The target is a lipocalin-like protein from Winogradskyella wandonensis.

Target sequence: MKFRFLVFLLLSQFSFSQNQLNKTLVGDWQYVGTYDLSNNKIDDKLYNNRKITSRIISYKSDSTYISETKYVRKKSKKYYGRWEFSKDSLKLLQATNLKKSKYRNYPFKKMVIKGEKFTRFFEYHIITLTKYRLVLFDDFHKHKLVYNKVN

Starting minibinder sequence: GKYVPHSMKITVSAKNAKKFAKLLEKLFKKLGIKKDDVKLEFKKNDDGDVDVTITYIYDEDKEDLEDIDFFIRAIIDDVEDS

The predicted pose of the binder on its target:
Amino acid sequence: MKFRFLVFLLLSQFSFSQNQLNKTLVGDWQYVGTYDLSNNKIDDKLYNNRKITSRIISYKSDSTYISETKYVRKKSKKYYGRWEFSKDSLKLLQATNLKKSKYRNYPFKKMVIKGEKFTRFFEYHIITLTKYRLVLFDDFHKHKLVYNKVN
Amino acid sequence: GKYVPHSMKITVSAKNAKKFAKLLEKLFKKLGIKKDDVKLEFKKNDDGDVDVTITYIYDEDKEDLEDIDFFIRAIIDDVEDS
């Protein structure tokens, strides 16, 4: 009896924490910079180059996201996808929609979600998630990605 | 076309390094990136894995660097999942 009650309480606290994380993440986030593990700013041409004027990720409450990159002299580029937290809430998982990708038929594993093709979930470790700041560690690049909440 | 270099370093397991290199060369071929414009350097690291430095020249007017990077990531995730 008491052990089952304790387990229910722990699970209940975990569920409230996941709900609060969801509410904190939902919204628009402006890319600020890429940093190494010693917090030195990196000239990351993937996310910060002279052609890019802004980079915003919008996480939606329906577990979708839109990433938009705006450029000095060309049309903005958008990526669409889905997100979720890992079961332990330590990672942010992102899968990109392949519907408009010229590589949608490339031979790598894909997921199908609601009839649409996506990449597998890429994992980003959550270093910081507050109502003002998002810091993700990208193990693939070994870099920290820093975002500020857009108001 | 404006051709620019890009270099990145990733880690792959030793058992999958050859498979990764083969798939990566197929990706660059599909992108129209010439074999002479790609350099792969393999070095065994302290953990017994392989660090791969990938250097390539791409046409930034035709290709988006983020797309290329994205598919390299998809290939390594696929290879390491097997």
């Amino acid at each position: 009896m008491k052990f089952r009650f304790l387990v229910f309480l722990l699970l209940s606290q975990f569920s409230f924490s996941q709900n609060q994380l969801n509410k904190t993440l939902v919204g628009d986030w402006q890319y600020v910079g890429t940093y190494d593990l010693s917090n030195n700013k990196i000239d990351d041409k993937l996310y910060n180059n002279r052609k890019i004027t802004s980079r915003i990720i919008s996480y939606k409450s329906d577990s979708t996201y839109i990433s938009e990159t705006k450029y000095v002299r060309k049309k903005s580029k958008k990526y669409y996808g889905r997100w979720e937290f890992s079961k332990d809430s330590l990672k942010l998982l992102q899968a990109t929609n392949l519907k408009k990708s010229k590589y949608r038929n490339y031979p790598f594993k894909k997921m199908v979600i609601k009839g649409e093709k996506f990449t597998r979930f890429f994992e980003y470790h959550i270093i910081t998630l507050t109502k003002y700041r998002l810091v993700l560690f990208d193990d693939f690049h070994k870099h920290k990605l820093v975002y500020n909440k857009v108001n | 076309g404006k051709y620019v270099p890009h270099s990145m370093k990733i880690t792959v397991s030793a058992k999958n390094a050859k498979k990764f290199a083969k798939l990566l060369e197929k990706l660059f071929k599909k992108l129209g990136i010439k074999k002479d414009d790609v350099k792969l350097e393999f070095k065994k690291n302290d953990d017994g894995d392989v660090d791969v430095t990938i250097t390539y020249i791409y046409d930034e007017d035709k290709e988006d660097l983020e797309d290329i990077d994205f598919f390299i990531r998809a290939i390594i995730d696929d290879v390491e999942d097997s």

Every structure here, and every verdict on whether a change helps, harms or preserves binding, is computed rather than measured.

Binder E66, in helix 2, forms a salt bridge with target R55 and rests against target Y79. True or false: E66→M is predicted to weaken binding. False; predicted binding barely shifts, and the starting design remains the incumbent, the best so far. Methionine lies against target L46, Y47 and Y79, so added nonpolar contact may make up for the lost charge pair.

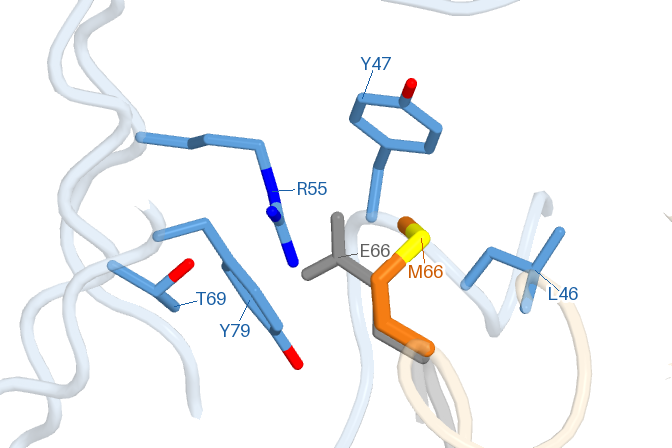
E66→M near target L46, Y47, R55 and Y79, with the old side chain gray, the new one orange and target residues blue. Dashes in these pictures mark polar contacts in a single prediction; a bond that most other predictions lack is treated as absent in the text.

Does E66→A, at the same binder position beside target R55 and Y79, tend to improve or spoil predicted binding? It spoils it badly, and the model finds no reliable placement for the binder. Alanine probably fails because it offers neither an acid's charge nor methionine's nonpolar reach.

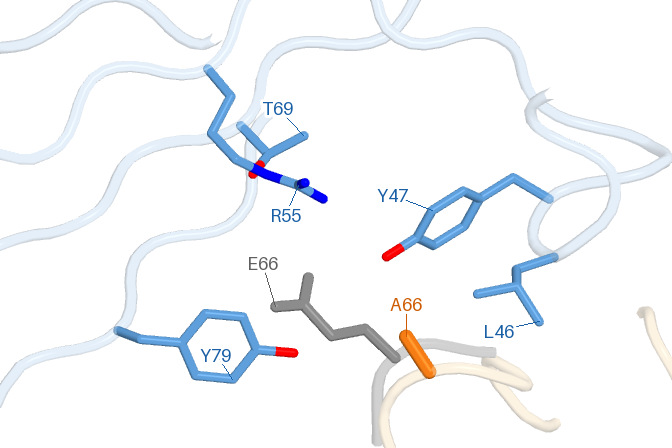
E66→A with target L46, Y47, R55 and Y79.

Binder D61 sits in a loop and has no lasting contact with the target. Is D61→I a predicted upgrade over the incumbent? No, it is a large downgrade. The isoleucine makes a backbone hydrogen bond to target R50, but binder L65 and D69 leave target L46, and binder E66 leaves target Y79. A residue outside the interface may still shape the loop that positions helix 2.

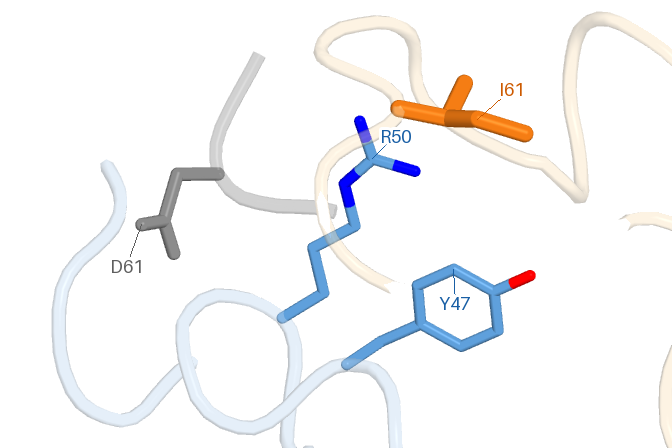
D61→I near target Y47 and R50, with the old binder laid onto the new pose.

Binder I72, in helix 2, only grazes target F140. Is the predicted effect of I72→W on affinity enhancing, neutral or detrimental? Detrimental. Tryptophan makes no more of F140, while binder R73 loses its hydrogen bond to the target E123 backbone and binder D77 slips off target F122. The bulky ring may unsettle the helix without adding useful surface.

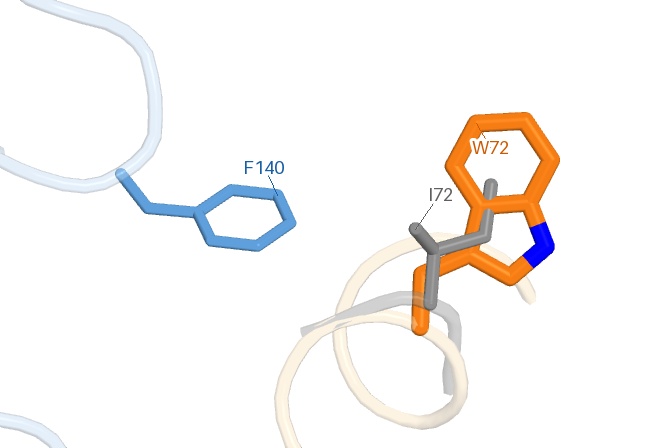
I72→W beside target F140.

Binder K30, in helix 1, lies against target Y106. Could K30→R weaken the modelled interaction? Unlikely; it should stay similar, and the incumbent stands. Arginine keeps the Y106 contact, presumably because either long, basic side chain can stretch along an aromatic ring.

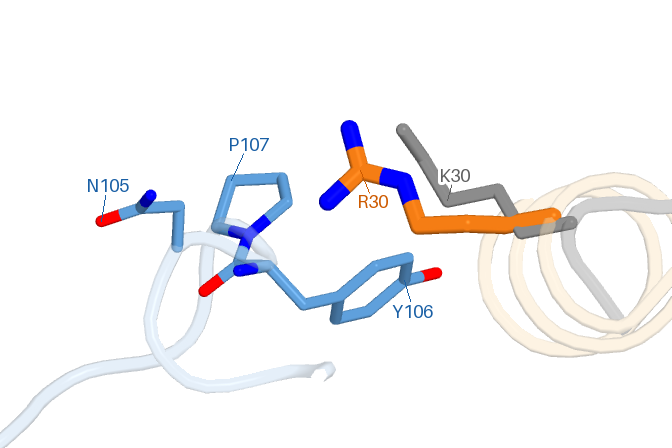
K30→R with target N105, Y106 and P107.

In binder helix 2, D69 touches target L46 and hydrogen-bonds to target H141, A74 meets target F108, and D78 meets target F108 and K109. Does D69→H/A74→P/D78→V make a better or a worse binder in the prediction? A far worse one, with no dependable bound arrangement. Proline in the middle of a helix is a natural suspect, but two acids disappear too, and this step cannot divide the blame.

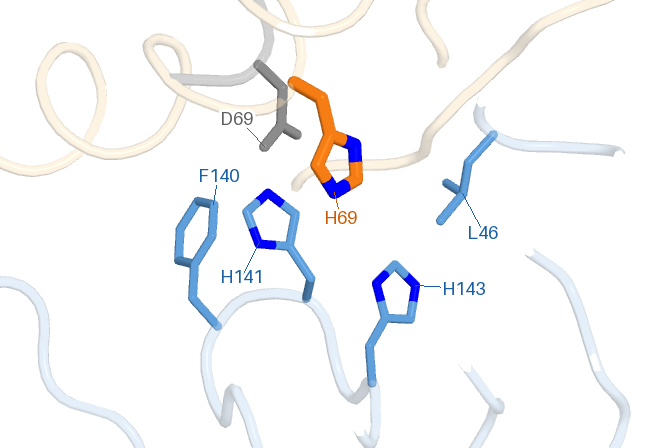
D69→H with target L46, F140, H141 and H143.

Binder F70, in helix 2, sits against target T96 and F122. True or false: F70→I lowers predicted affinity. False, it raises it, and this design becomes the incumbent. Isoleucine contacts target Y79 instead. Binder I75 and the backbone of binder L23 now reach target Y106, and binder D77 trades its contact with target F122 for a salt bridge to target R120. A smaller nonpolar side chain may let both helices settle more favorably.

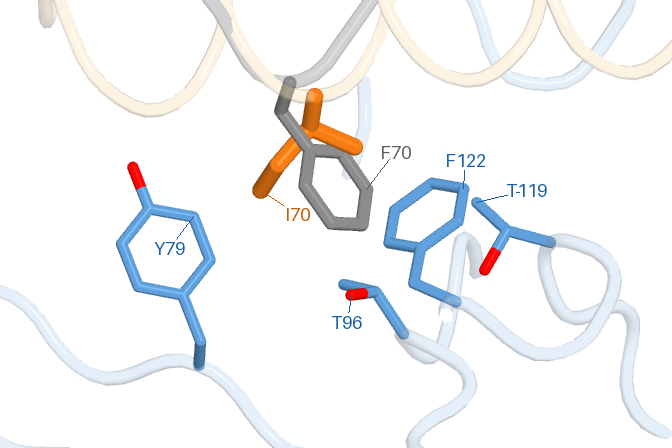
F70→I among target Y79, T96, T119 and F122.

Binder I10, in strand 1, touches target F140, binder E66 pairs with target R55, and binder I70 touches target Y79. Does I10→T/E66→K/I70→E improve or spoil modelled binding? It spoils it severely. In the binder, T10 only skims target F140, E70 only skims target F122, and K66 meets target Y47 but brings a positive charge close to target R55. Repulsion and lost nonpolar contact probably both contribute, though neither is tested alone.

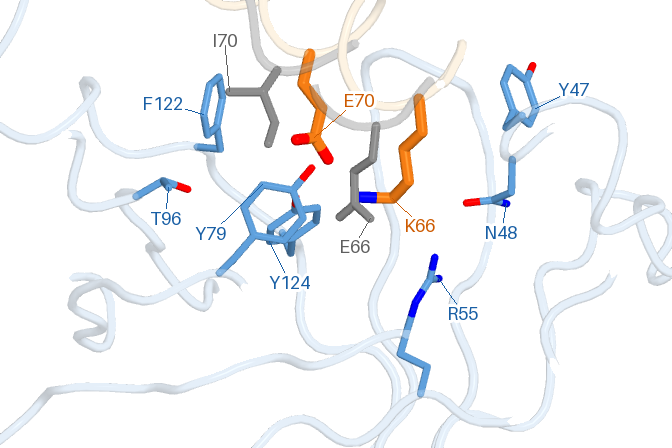
E66→K/I70→E with target Y47, R55, Y79, T96 and F122.

Is I10→P, at the binder strand position that touches target F140, expected to be an upgrade? No, it is a downgrade. Proline still touches F140, yet binder L65 and D69 lose target L46, and binder L23 loses its hydrogen bond to target Y106. Lacking a backbone NH, proline may distort the strand and shift distant contacts.

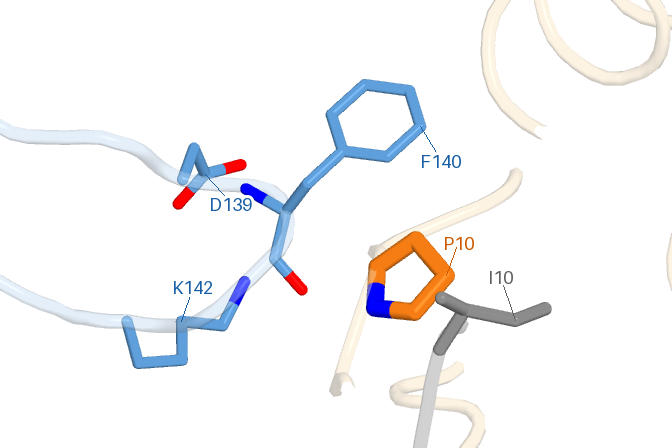
I10→P near target D139, F140 and K142.

Binder K26 brushes target Y106, binder E66 pairs with target R55, and binder D67 pairs with target K77 while hydrogen-bonding to target Y79. How would you classify the computed effect of K26→V/E66→Y/D67→Y on affinity? Strongly detrimental; the complex can no longer be modelled with confidence. Replacing two salt-bridging acids with bulky rings is a plausible cause, although the valine cannot be cleared.

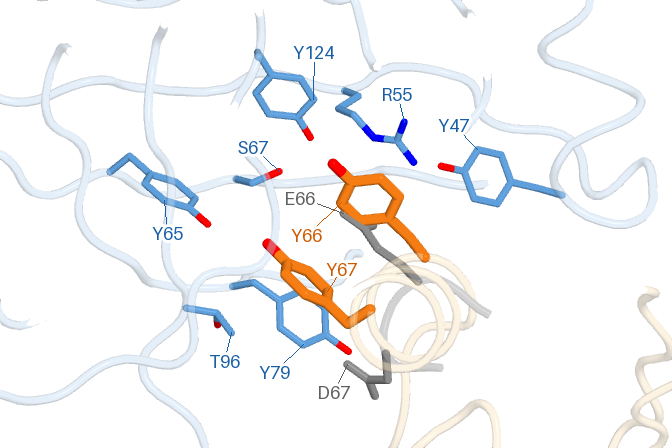
E66→Y/D67→Y with target Y47, R55, Y65, Y79 and Y124.

Binder L27, in helix 1, leans on target Y106 and hydrogen-bonds to it through the backbone. Could L27→S weaken the interaction? Yes, it is predicted to. Serine holds no consistent contact with the target, and binder L23 and I75 also let go of Y106. Leucine's nonpolar bulk probably helps build the patch that receives this tyrosine.

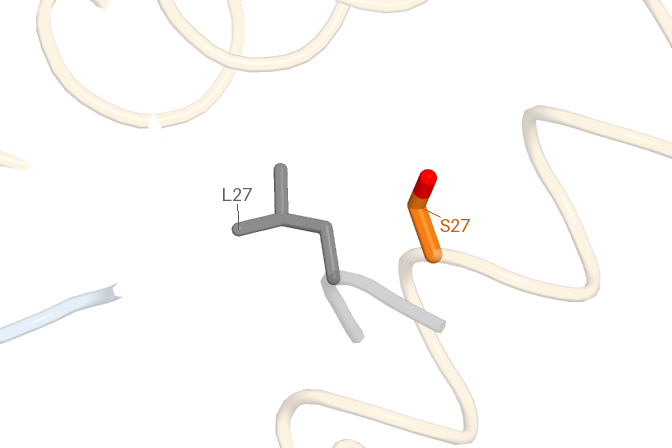
L27→S, with the old binder laid onto the new pose and no target residue close enough to draw.

Binder D77, in helix 2, holds target R120 through a salt bridge and a backbone hydrogen bond. Would you expect D77→E to give a better or a worse binder? Neither; the prediction stays comparable, so aspartate is retained. The longer glutamate rests on target F122 instead of holding R120, which looks like an even exchange.

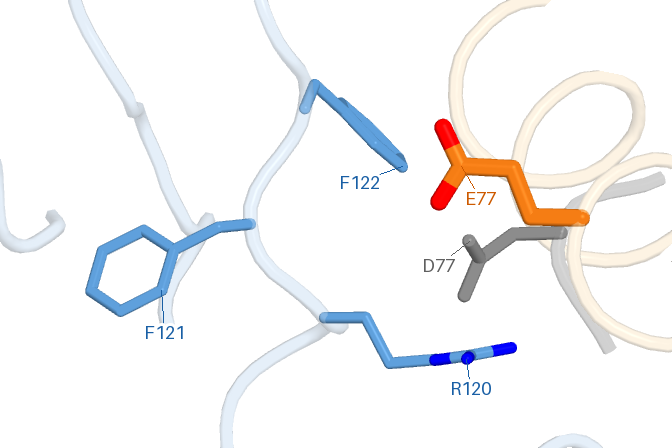
D77→E with target R120, F121 and F122.

Binder loop residue E60 pairs with target K51, binder I70 touches target Y79, and binder D77 holds target R120. True or false: E60→W/I70→W/D77→E weakens predicted binding. True, and by a wide margin, with no trustworthy position found for the binder. Since D77→E is tolerated alone, suspicion falls on the tryptophans, which remove a salt bridge at 60 and may crowd position 70.

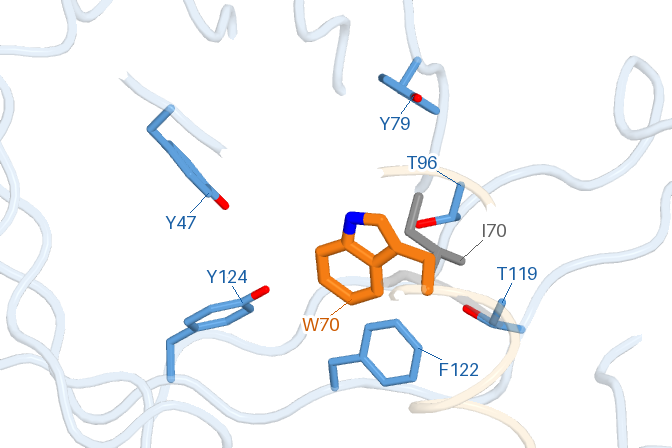
I70→W near target Y79, T96, F122 and Y124, with the variant laid onto the earlier design's pose.

Binder I75, in helix 2, touches target Y106. Does I75→L tend to help or harm computed binding? It seems to do neither, and isoleucine stays. Leucine makes no regular contact with the target, while binder I70 gains one with target F122. The contact between position 75 and Y106 appears dispensable.

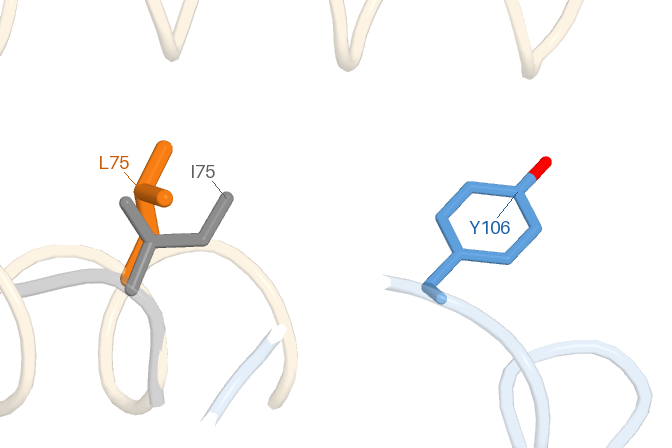
I75→L with target Y106.

Binder I76, also in helix 2, lies against target F140. Is I76→Y an upgrade in predicted binding? Yes, and it joins F70→I in the new incumbent. Tyrosine keeps the F140 contact, where a broad ring may suit an aromatic partner better. Binder I70 also gains target F122, binder R73 regains the target E123 backbone, and binder D78 takes over the salt bridge to target R120 from binder D77, so part of the benefit may be indirect.

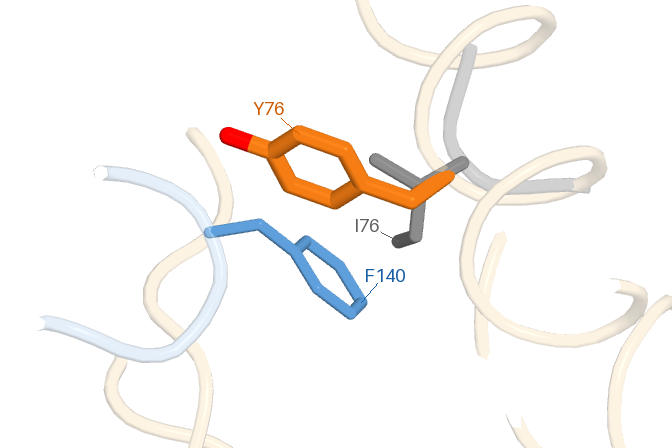
I76→Y beside target F140.

Binder K26 skims target Y106, binder L27 rests on it, and binder D78 engages target F108, K109 and R120. Is K26→L/L27→I/D78→F enhancing, neutral or detrimental for modelled affinity? Heavily detrimental. The binder shifts position: its I27 still touches target Y106, but its L26 finds no stable partner and its F78 just brushes target P107. Losing an acid beside two basic target residues is a likely cost, though this step does not isolate it.

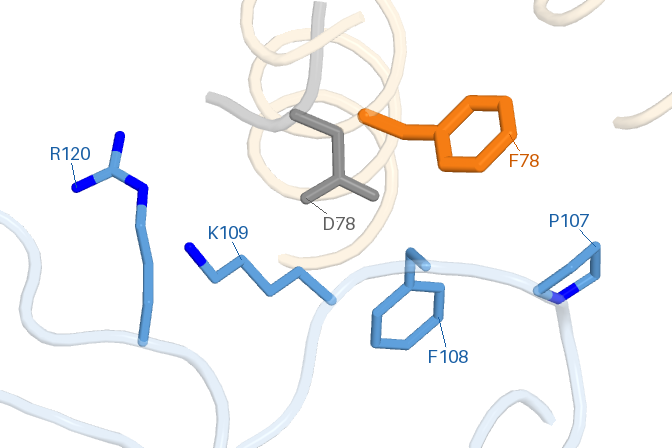
D78→F with target P107, F108, K109 and R120.

Binder L65 touches target K45 and L46, binder E66 meets target R55 and Y79, and binder D77 now only brushes target R120, F121 and F122. Could L65→V/E66→D/D77→Q weaken the interaction? Unlikely; it is predicted to strengthen it, and all three substitutions enter the incumbent. Valine touches target R50, and aspartate preserves both of glutamate's contacts. Glutamine hydrogen-bonds with target R120 and the target F121 backbone while resting on target F122. Its amide can both donate and accept hydrogen bonds, which may suit this loop, but no single substitution can claim the gain.

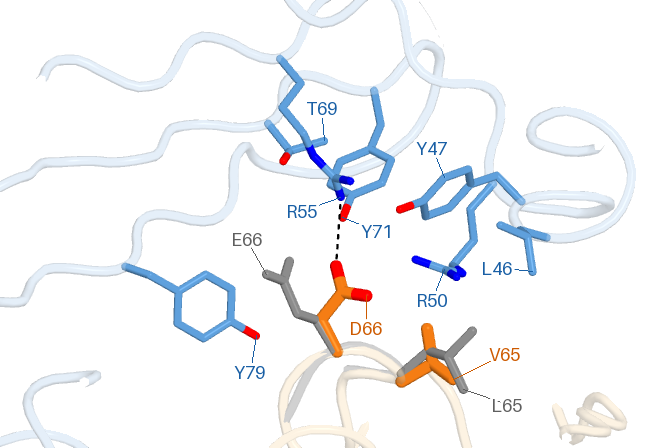
E66→D/L65→V with target L46, Y47, R50, R55 and Y79.

Binder M8 touches target F140, binder L31 touches target Y103, and binder D81 pairs with target R120. Does M8→N/L31→F/D81→Y make the predicted binder better or worse? Neither; it stays comparable, and the incumbent is kept. Phenylalanine maintains the Y103 contact, while asparagine only grazes target H141 and tyrosine only grazes R120. New contacts, including binder D66 with target R50 and binder F71 with target L98, may offset the losses.

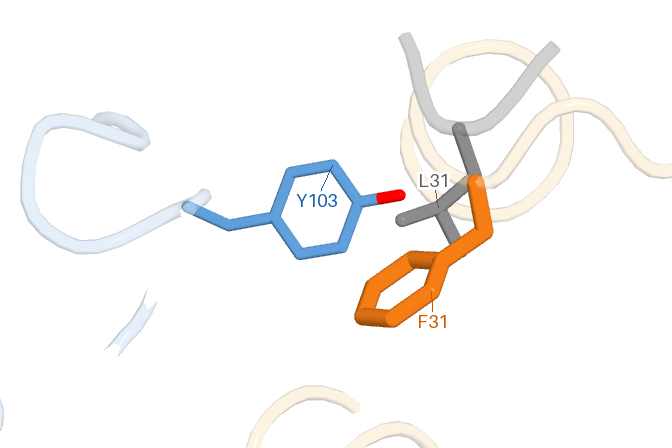
L31→F beside target Y103.

The best design overall carries L65→V/E66→D/F70→I/I76→Y/D77→Q. It is predicted to bind far better than the starting design, and its interface is modelled with confidence.

Final sequence: GKYVPHSMKITVSAKNAKKFAKLLEKLFKKLGIKKDDVKLEFKKNDDGDVDVTITYIYDEDKEDVDDIDIFIRAIYQDVEDS

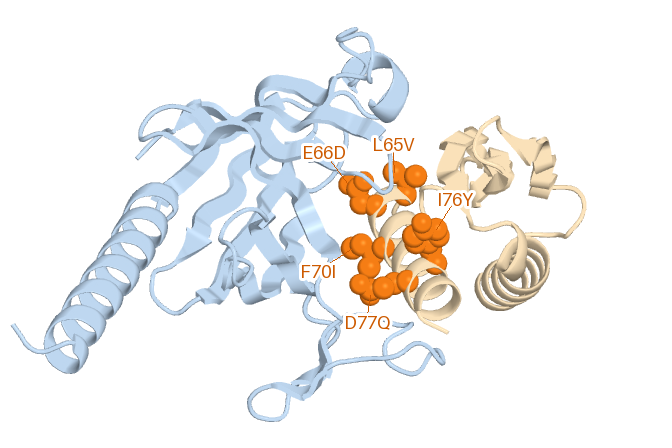
The whole final complex, with the target pale blue, the binder pale orange and side chains that differ from the start as orange spheres.

For this target, the predictions favor an interface carried by binder helix 2, with acids facing the target's basic residues: binder D66 to target R55, binder D67 to target K77, and binder D78 to target R120. Methionine can stand in at 66, but alanine cannot. Binder R73, never varied here, supplies the reverse pairing with target D138. Among these charges, the models favor a compact nonpolar residue at binder position 70 against target Y79 and F122, and tyrosine at 76 against target F140. Glutamine at 77 fits the target's R120–F122 stretch, although it is tested only in combination. In binder helix 1, leucine at 27 is preferred over serine against target Y106, while 30 accepts lysine or arginine.

The predictions argue against proline at binder position 10, isoleucine at loop position 61 and tryptophan at 72. On the weaker evidence of combined substitutions, they also discourage proline within helix 2, a positive charge beside target R55, a charged or very large residue at binder position 70, and aromatic rings in place of the binder's acids at 66, 67 and 78.